The binder covers a mostly helical surface of a DUF1311 domain-containing protein from Caulobacter sp. 602-2, where aromatic and small side chains lie among charged ones. All structures and binding effects described here are computed, not measured.

Target sequence: MRLVRVAGLFLALFAFSYAEFASAQAVPRAEASSRPEGRCDQASSQAKTFSCYFELAATSRAEVQRAFDRSLESAMALDREFNAHPRAQGAPSASLVNRLKLSQTAWLQYSDAQCGLEGETSFGGSGTDILDAACRYRMNSNRLKELEAARQRLER

Starting binder, a nanobody: QVQLQESGGGLVQAGGSLRLSCAASGTIYRIDATGWYRQAPGKEREFVAAIASYGNTYYADSVKGRFTISRDNAKNTVYLQMNSLKPEDTAVYYCAVFLFPTTDNVEGPYWGQGTQVTVSS

Here is the predicted structure of the unmutated complex.
């Protein structure tokens, strides 16, 4: 009797956790309201939807790269100014450049993992690539806002 | 730094076949998708076919069933087998490559220079 109750409790906990995970991974419908991806969602075929989302993901990624390059320039200038002054013996030099590069690498790794997960919610259907690309467009749009805000802080 | 070399275009009679190739070279990061586009005189460039990194293929309705896209990963080359060609398929065909993003690249697209396909009646 004791083992059966414990086993039943375990199954309930796993089922609850799995259901919450699956629900949390659903692609939000609100993304269809955005003007550029709204065009992709209204495309007349899966091939046109694929082509449209891949172009959006690529274009937005280029924008992220330009924003990152601008932030890198600002970080380089601050690092030069900071490191040009004498410091206490043993004090480490500043490297906003290294922190910014680490942040960007971590963001790319997260974006790739999350968008792979969202693509897999189609369970191997042809929508996998489309969902992945739509996710990358969303991630790029959000990252662009983060980089703009970070650059403004670096230049104050 | 991705360079694309298209080949296999030419003149063919209606009902004939051609095989286009797109070979990628240079500093190549992981390829996310390779696609074929075409542009006839006085028309906008249109999507033809693509193959994605997971192996899924996509075809425009106008070529579905007649064209087959395939990939040789060892050669970084994508092929477009075009069968049952029609005069309406006459265009310049462009290869486009999309890369997985890294801190050192942008996704693309990276375009080839195009190869002419002409289908006579």
């Amino acid at each position: 009797m004791r083992l059966v109750r414990v086993a039943g409790l375990f199954l309930a906990l796993f089922a609850f956790s799995y259901a919450e995970f699956a629900s949390a991974q659903a692609v939000p419908r609100a993304e269809a309201s955005s003007r550029p991806e709204g065009r992709c969602d209204q495309a007349s075929s899966q091939a046109k939807t694929f082509s449209c989302y891949f172009e959006l993901a690529a274009t937005s990624r280029a924008e992220v790269q330009r924003a990152f390059d601008r932030s890198l320039e600002s970080a380089m200038a601050l690092d030069r100014e900071f490191n040009a002054h004498p410091r206490a013996q043993g004090a480490p030099s500043a490297s906003l450049v290294n922190r910014l590069k680490l942040s960007q690498t971590a963001w790319l790794q997260y974006s790739d993992a999350q968008c792979g997960l969202e693509g897999e919610t189609s369970f191997g259907g042809s929508g996998t690539d489309i969902l992945d690309a739509a996710c990358r467009y969303r991630m790029n749009s959000n990252r662009l806002k983060e980089l703009e805000a970070a650059r403004q802080r670096l230049e104050r | 730094q991705v360079q694309l070399q298209e080949s296999g275009g030419g003149l063919v009679q209606a009902g004939g076949s051609l095989r286009l190739s797109c070979a990628a070279s240079g500093t190549i990061y992981r390829i996310d998708a390779t696609g074929w586009y075409r542009q006839a005189p006085g028309k906008e460039r249109e999507f033809v076919a693509a193959i994605a990194s997971y192996g899924n293929t996509y075809y425009a309705d106008s070529v579905k069933g007649r064209f087959t896209i395939s990939r040789d990963n060892a050669k970084n080359t994508v092929y477009l087998q075009m069968n049952s060609l029609k005069p309406e398929d006459t265009a310049v065909y462009y290869c486009a490559v999309f890369l997985f993003p890294t801190t050192d690249n942008v996704e693309g697209p990276y375009w080839g220079q195009g190869t002419q396909v002409t289908v006579s009646s």

Numbering runs sequentially along each chain, with no antibody scheme. Each mutant is made from the best design so far, called the parent, and compared with it.

Binder Pro109, in CDR3, only grazes target Ala58. What does Pro109 to Arg do?

Result: Predicted binding is stronger, and this mutant becomes the parent. Arg109 forms a salt bridge with target Glu55, an acid that proline cannot pair with. This probably outweighs the loss of a bridge between binder Glu107 and target Arg136.

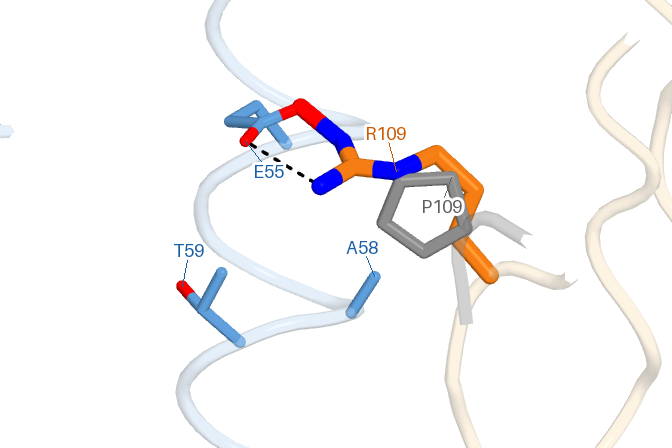
Pro109 to Arg near target Glu55, Ala58 and Thr59, with the old side chain gray, the new one orange and target residues blue. Each close-up shows one of several predicted models, with close polar atoms joined by dashes; the description keeps to bonds found in a majority of the models.

Binder Arg30, in CDR1, makes a salt bridge with target Asp112. How does Arg30 to Gly fare?

Result: Predicted affinity falls sharply, and the binder cannot be placed reliably. Losing the charge pair is a likely cause.

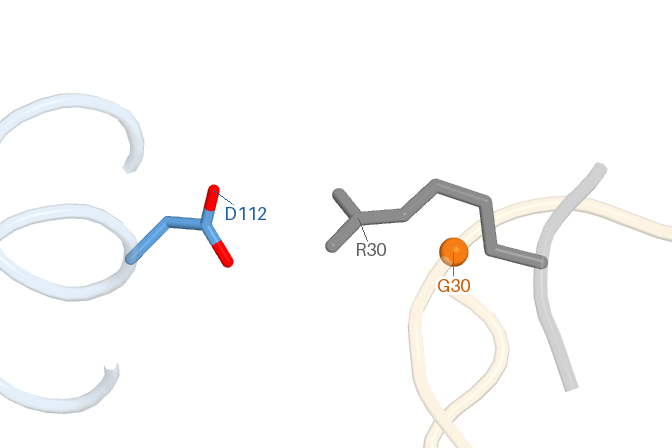
Arg30 to Gly, overlaid on the parent's pose, near target Asp112.

Binder Tyr58, in CDR2, lies against target Ala47, Phe50 and Asp129, and hydrogen-bonds to Asp129 and the Ser126 backbone. What follows from Tyr58 to Asp?

Result: The mutant is predicted to bind far worse, with no dependable pose. Aspartate is probably too short for these contacts and would bring negative charge near target Asp129.

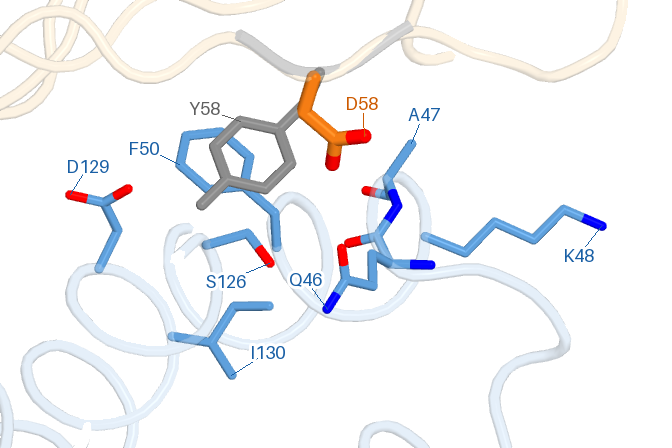
Tyr58 to Asp, overlaid on the parent's pose, near target Ala47, Phe50, Ser126 and Asp129.

What about Arg30 to Trp, at the binder position paired with target Asp112?

Result: Predicted binding is much weaker, and the placement is uncertain. A large neutral residue fares as poorly as glycine, suggesting that bulk cannot replace the positive charge.

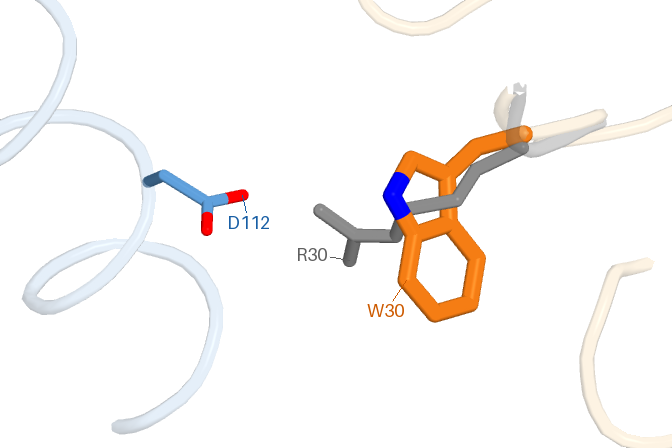
Arg30 to Trp, overlaid on the parent's pose, near target Asp112.

Binder Phe98, in CDR3, rests against target Phe54 and Ala58. What is the effect of Phe98 to Leu?

Result: The mutation is predicted to impair binding greatly, leaving no trustworthy pose. Leucine is still hydrophobic, so the broad, flat ring may be what suits target Phe54.

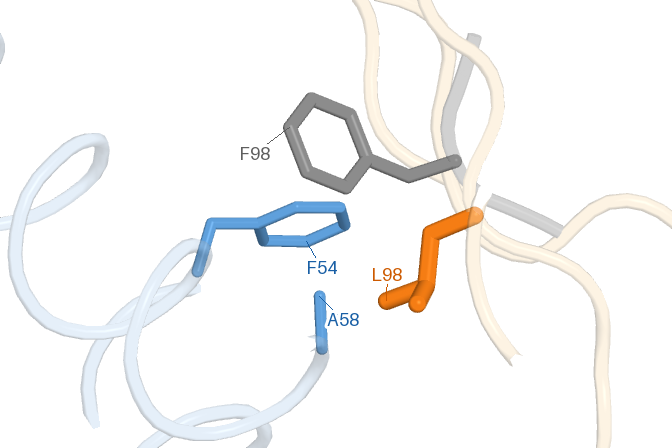
Phe98 to Leu beside target Phe54 and Ala58.

Binder Tyr58 combines ring contacts at target Ala47 and Phe50 with hydrogen bonds to Ser126 and Asp129. How does Tyr58 to Val compare?

Result: Predicted affinity falls steeply, and the complex is poorly defined. Valine avoids aspartate's charge, but presumably lacks the reach and the hydroxyl this site uses.

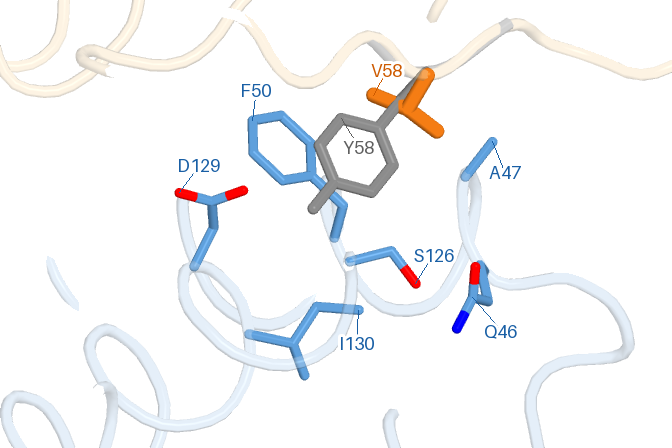
Tyr58 to Val, overlaid on the parent's pose, near target Ala47, Phe50, Ser126 and Asp129.

In the present parent, binder Glu107 in CDR3 just brushes target Ala62. What happens with Glu107 to Pro?

Result: This mutant is predicted to bind better and is carried forward with Arg109. Pro107 settles against target Arg61, Ala62 and Gln65. A compact ring that may also stiffen the loop seems more useful here than an unpaired acid. Other contacts shift: binder Phe100 gains target Ala57, binder Asp32 leaves target Phe54, and binder Arg30 nears the like charge of target Arg136.

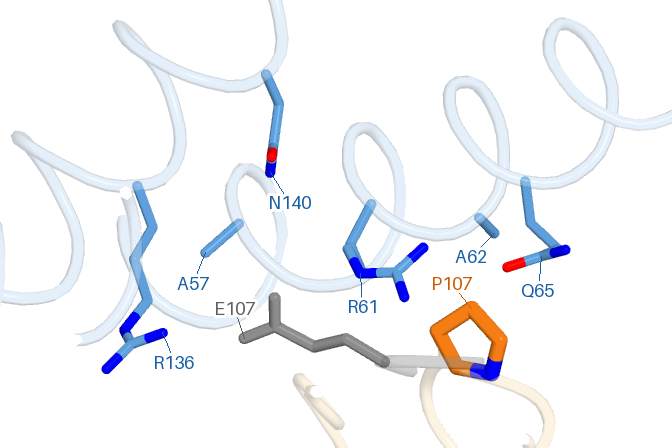
Glu107 to Pro near target Arg61, Ala62 and Gln65.

What does Phe98 to Asn do to the binder's contact with target Phe54 and Ala58?

Result: Predicted binding is far weaker, with no convincing arrangement of the complex. Like leucine, asparagine lacks the ring, and its polar amide is probably a poor match for this nonpolar patch.

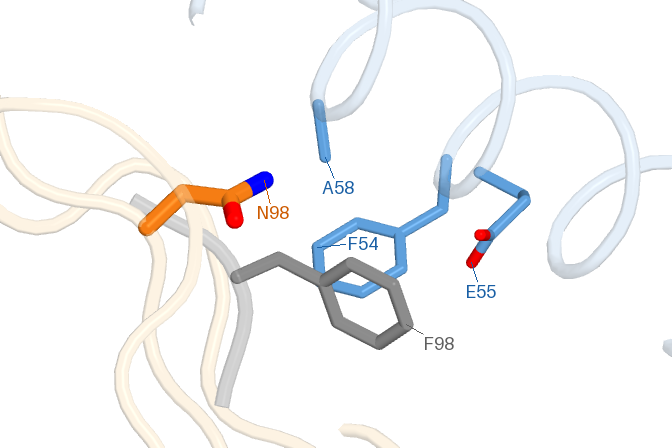
Phe98 to Asn near target Phe54, Glu55 and Ala58.

Consider Tyr58 to Trp, at the binder position touching target Ala47, Phe50, Ser126 and Asp129. How does it fare?

Result: It is predicted to bind much worse, and its position on the target is unresolved. An aromatic ring alone seems insufficient, since tryptophan is wider and cannot put a hydroxyl where tyrosine does.

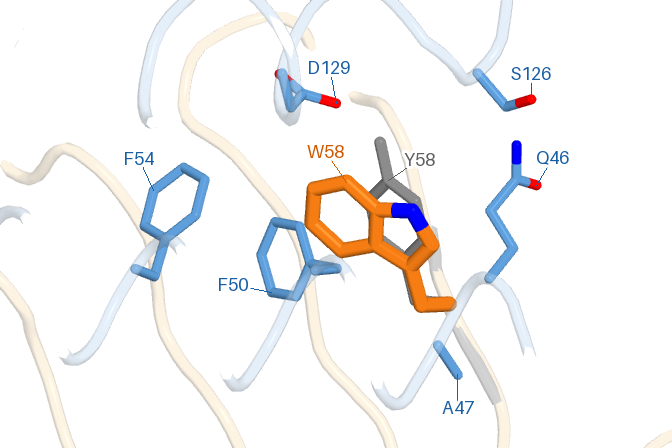
Tyr58 to Trp, overlaid on the parent's pose, near target Ala47, Phe50, Ser126 and Asp129.

Binder Arg109 lies along target Glu55 and forms a salt bridge with it. What comes of Arg109 to Ser?

Result: Predicted affinity falls. Ser109 makes only glancing contact with target Glu55 and Ala58, although binder Phe98 now touches Glu55. Arginine outdoes both serine and proline, which points to its length and charge.

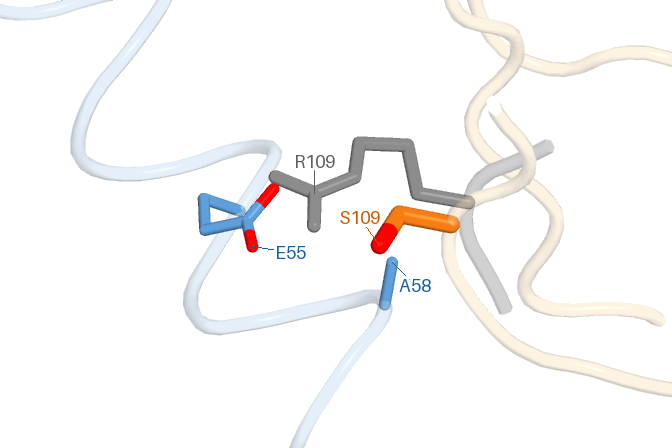
Arg109 to Ser beside target Glu55 and Ala58.

Binder Tyr58 still hydrogen-bonds to target Ser126 and Asp129 while covering Ala47 and Phe50. What about Tyr58 to His?

Result: The mutation is predicted to impair binding severely, and no reliable pose emerges. Histidine has a ring and can hydrogen-bond, but is shorter. Together with aspartate, valine and tryptophan, it suggests that the site needs tyrosine's particular shape and hydroxyl position.

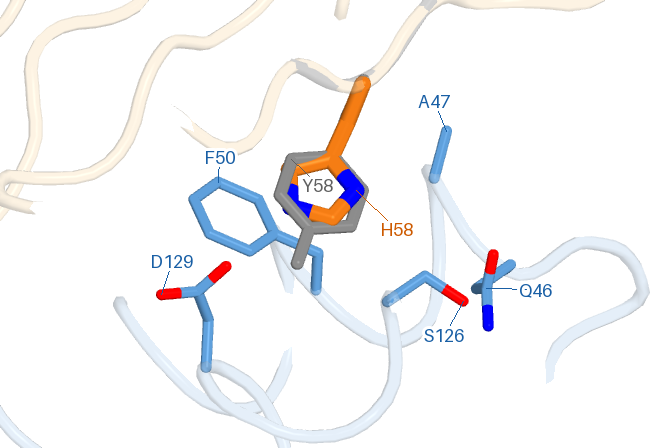
Tyr58 to His, overlaid on the parent's pose, near target Ala47, Phe50, Ser126 and Asp129.

Binder Ala33, in CDR1, sits against target Phe54. What does Ala33 to Met do?

Result: Predicted binding is much weaker, and the binder's placement is in doubt. There may be room for little more than a methyl group next to the target's ring.

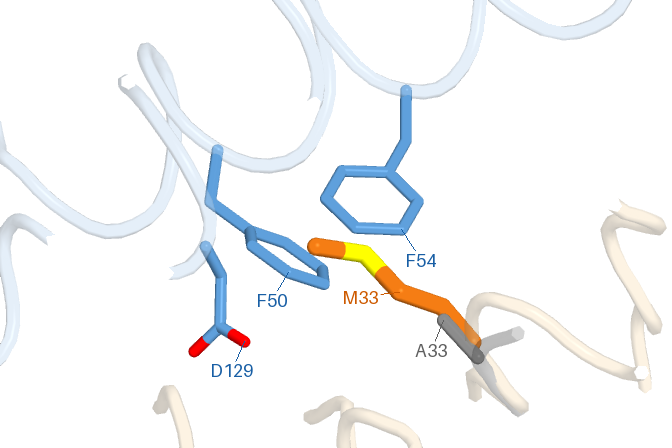
Ala33 to Met, overlaid on the parent's pose, near target Phe50, Phe54 and Asp129.

Binder Phe98 still meets target Phe54 and Ala58. How does Phe98 to Leu fare now that the parent carries Pro107?

Result: Predicted affinity again falls sharply, without a dependable pose. The apparent need for the ring persists despite the change elsewhere in CDR3.

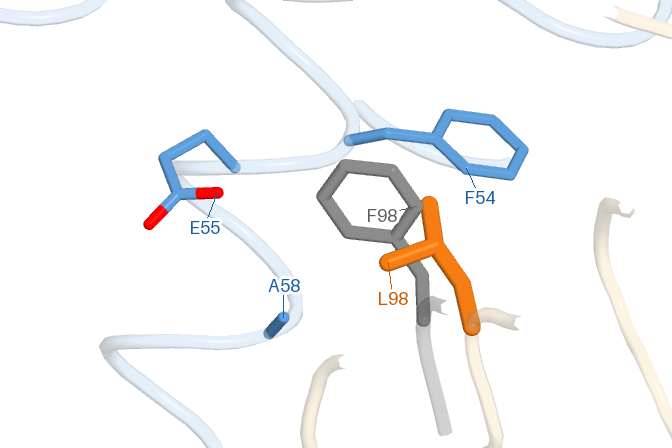
Phe98 to Leu near target Phe54, Glu55 and Ala58.

Binder Tyr54, in CDR2, leans on target Thr128. What follows from Tyr54 to Arg?

Result: The mutation is predicted to improve binding and joins Pro107 and Arg109 in the parent. Arg54 keeps the Thr128 contact and adds salt bridges to target Asp129 and Asp132, so matching this acidic patch probably explains the gain. Binder Phe100 also trades target Ala57 and Ala58 for Asp132 and Ala133.

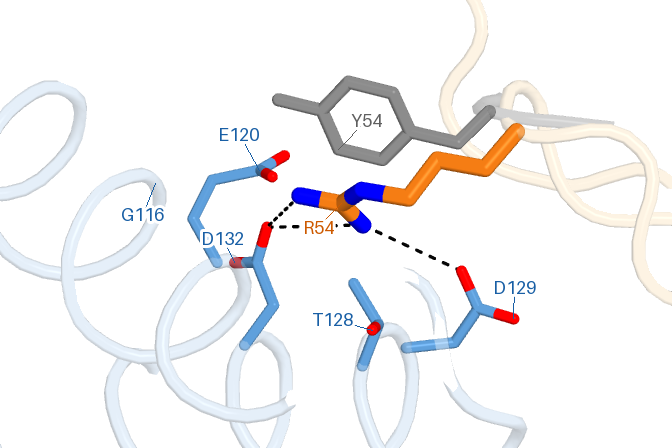
Tyr54 to Arg near target Thr128, Asp129 and Asp132.

Binder Ala50, in CDR2, touches target Phe50. What is the effect of Ala50 to Gln?

Result: The mutant is predicted to bind far worse and cannot be positioned with confidence. A longer, polar side chain probably crowds the target's ring.

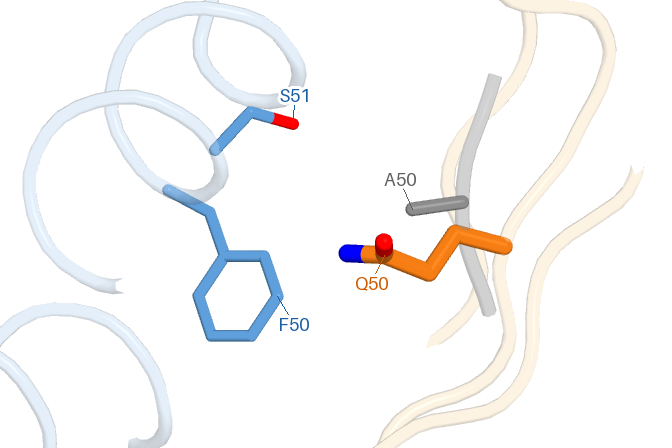
Ala50 to Gln beside target Phe50 and Ser51.

Binder Ser53, in CDR2, has no consistent contact with the target. What happens with Ser53 to Lys?

Result: Predicted binding is about the same, and the parent keeps serine. Lysine finds no lasting partner either, suggesting that positive charge helps only where it can reach an acid.

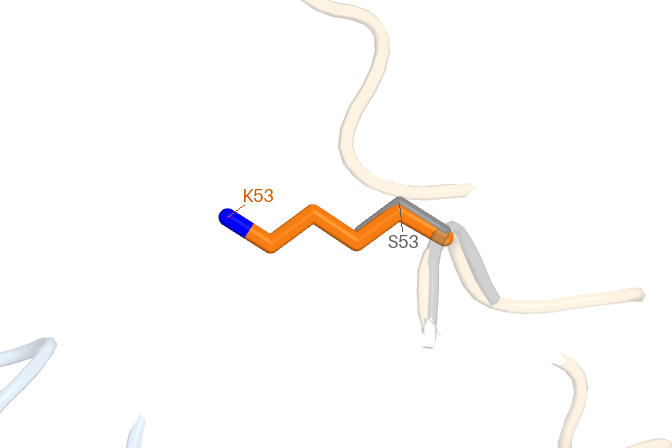
Ser53 to Lys, with no target residue close enough to be drawn.

How does Ala33 to Ile fare, at the binder position against target Phe54?

Result: Predicted affinity falls a long way. Ile33 touches both target Phe50 and Phe54, but binder Ala52 loses target Asp129, and binder Phe100 loses target Asp132 and Ala133. As with methionine, the extra bulk probably disturbs the fit of the surrounding loops.

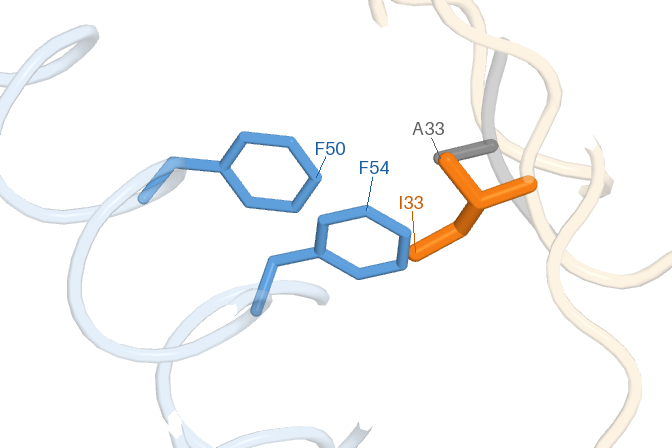
Ala33 to Ile beside target Phe50 and Phe54.

Binder Pro101, in CDR3, contacts target Arg61. What does Pro101 to Phe do?

Result: Predicted binding is essentially unchanged, so proline stays. Phe101 reaches target Leu108 and Asp112 instead, binder Phe100 shifts back toward target Ala57 and Ala58, and binder Tyr58 loses its hydrogen bond to target Ser126. The gains and losses appear to cancel.

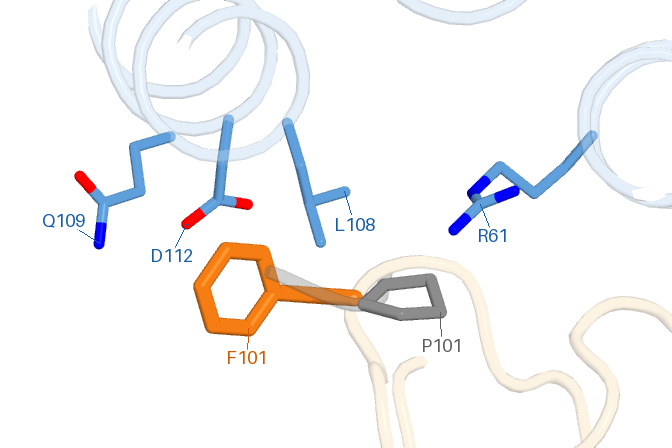
Pro101 to Phe near target Arg61, Leu108, Gln109 and Asp112.

The best design overall combines Tyr54 to Arg, Glu107 to Pro and Pro109 to Arg. It is predicted to bind far better than the starting nanobody, with a confidently modelled interface.

Final sequence: QVQLQESGGGLVQAGGSLRLSCAASGTIYRIDATGWYRQAPGKEREFVAAIASRGNTYYADSVKGRFTISRDNAKNTVYLQMNSLKPEDTAVYYCAVFLFPTTDNVPGRYWGQGTQVTVSS

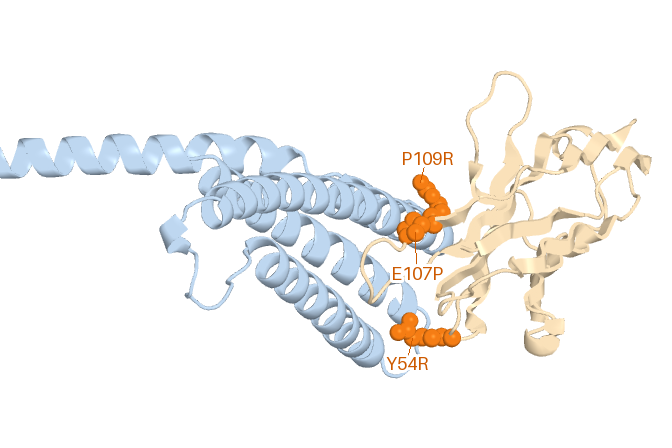
The final complex, with the target pale blue, the binder pale orange and the side chains that differ from the start as orange spheres.

Against this target, the predictions favor a close fit over its Phe50 and Phe54. The binder supplies this with tyrosine at 58, which also hydrogen-bonds to target Ser126 and Asp129, phenylalanine at 98, and small alanines at 33 and 50. Around that core they favor arginines that reach target acids: binder 30 to Asp112, binder 54 to Asp129 and Asp132, and binder 109 to Glu55. Proline is preferred to glutamate at binder 107, while 53 and 101 each tolerate the substitution tried without gain. The predictions argue against enlarging either alanine, replacing either core ring even with a similar residue, or removing the charge at 30 or 109.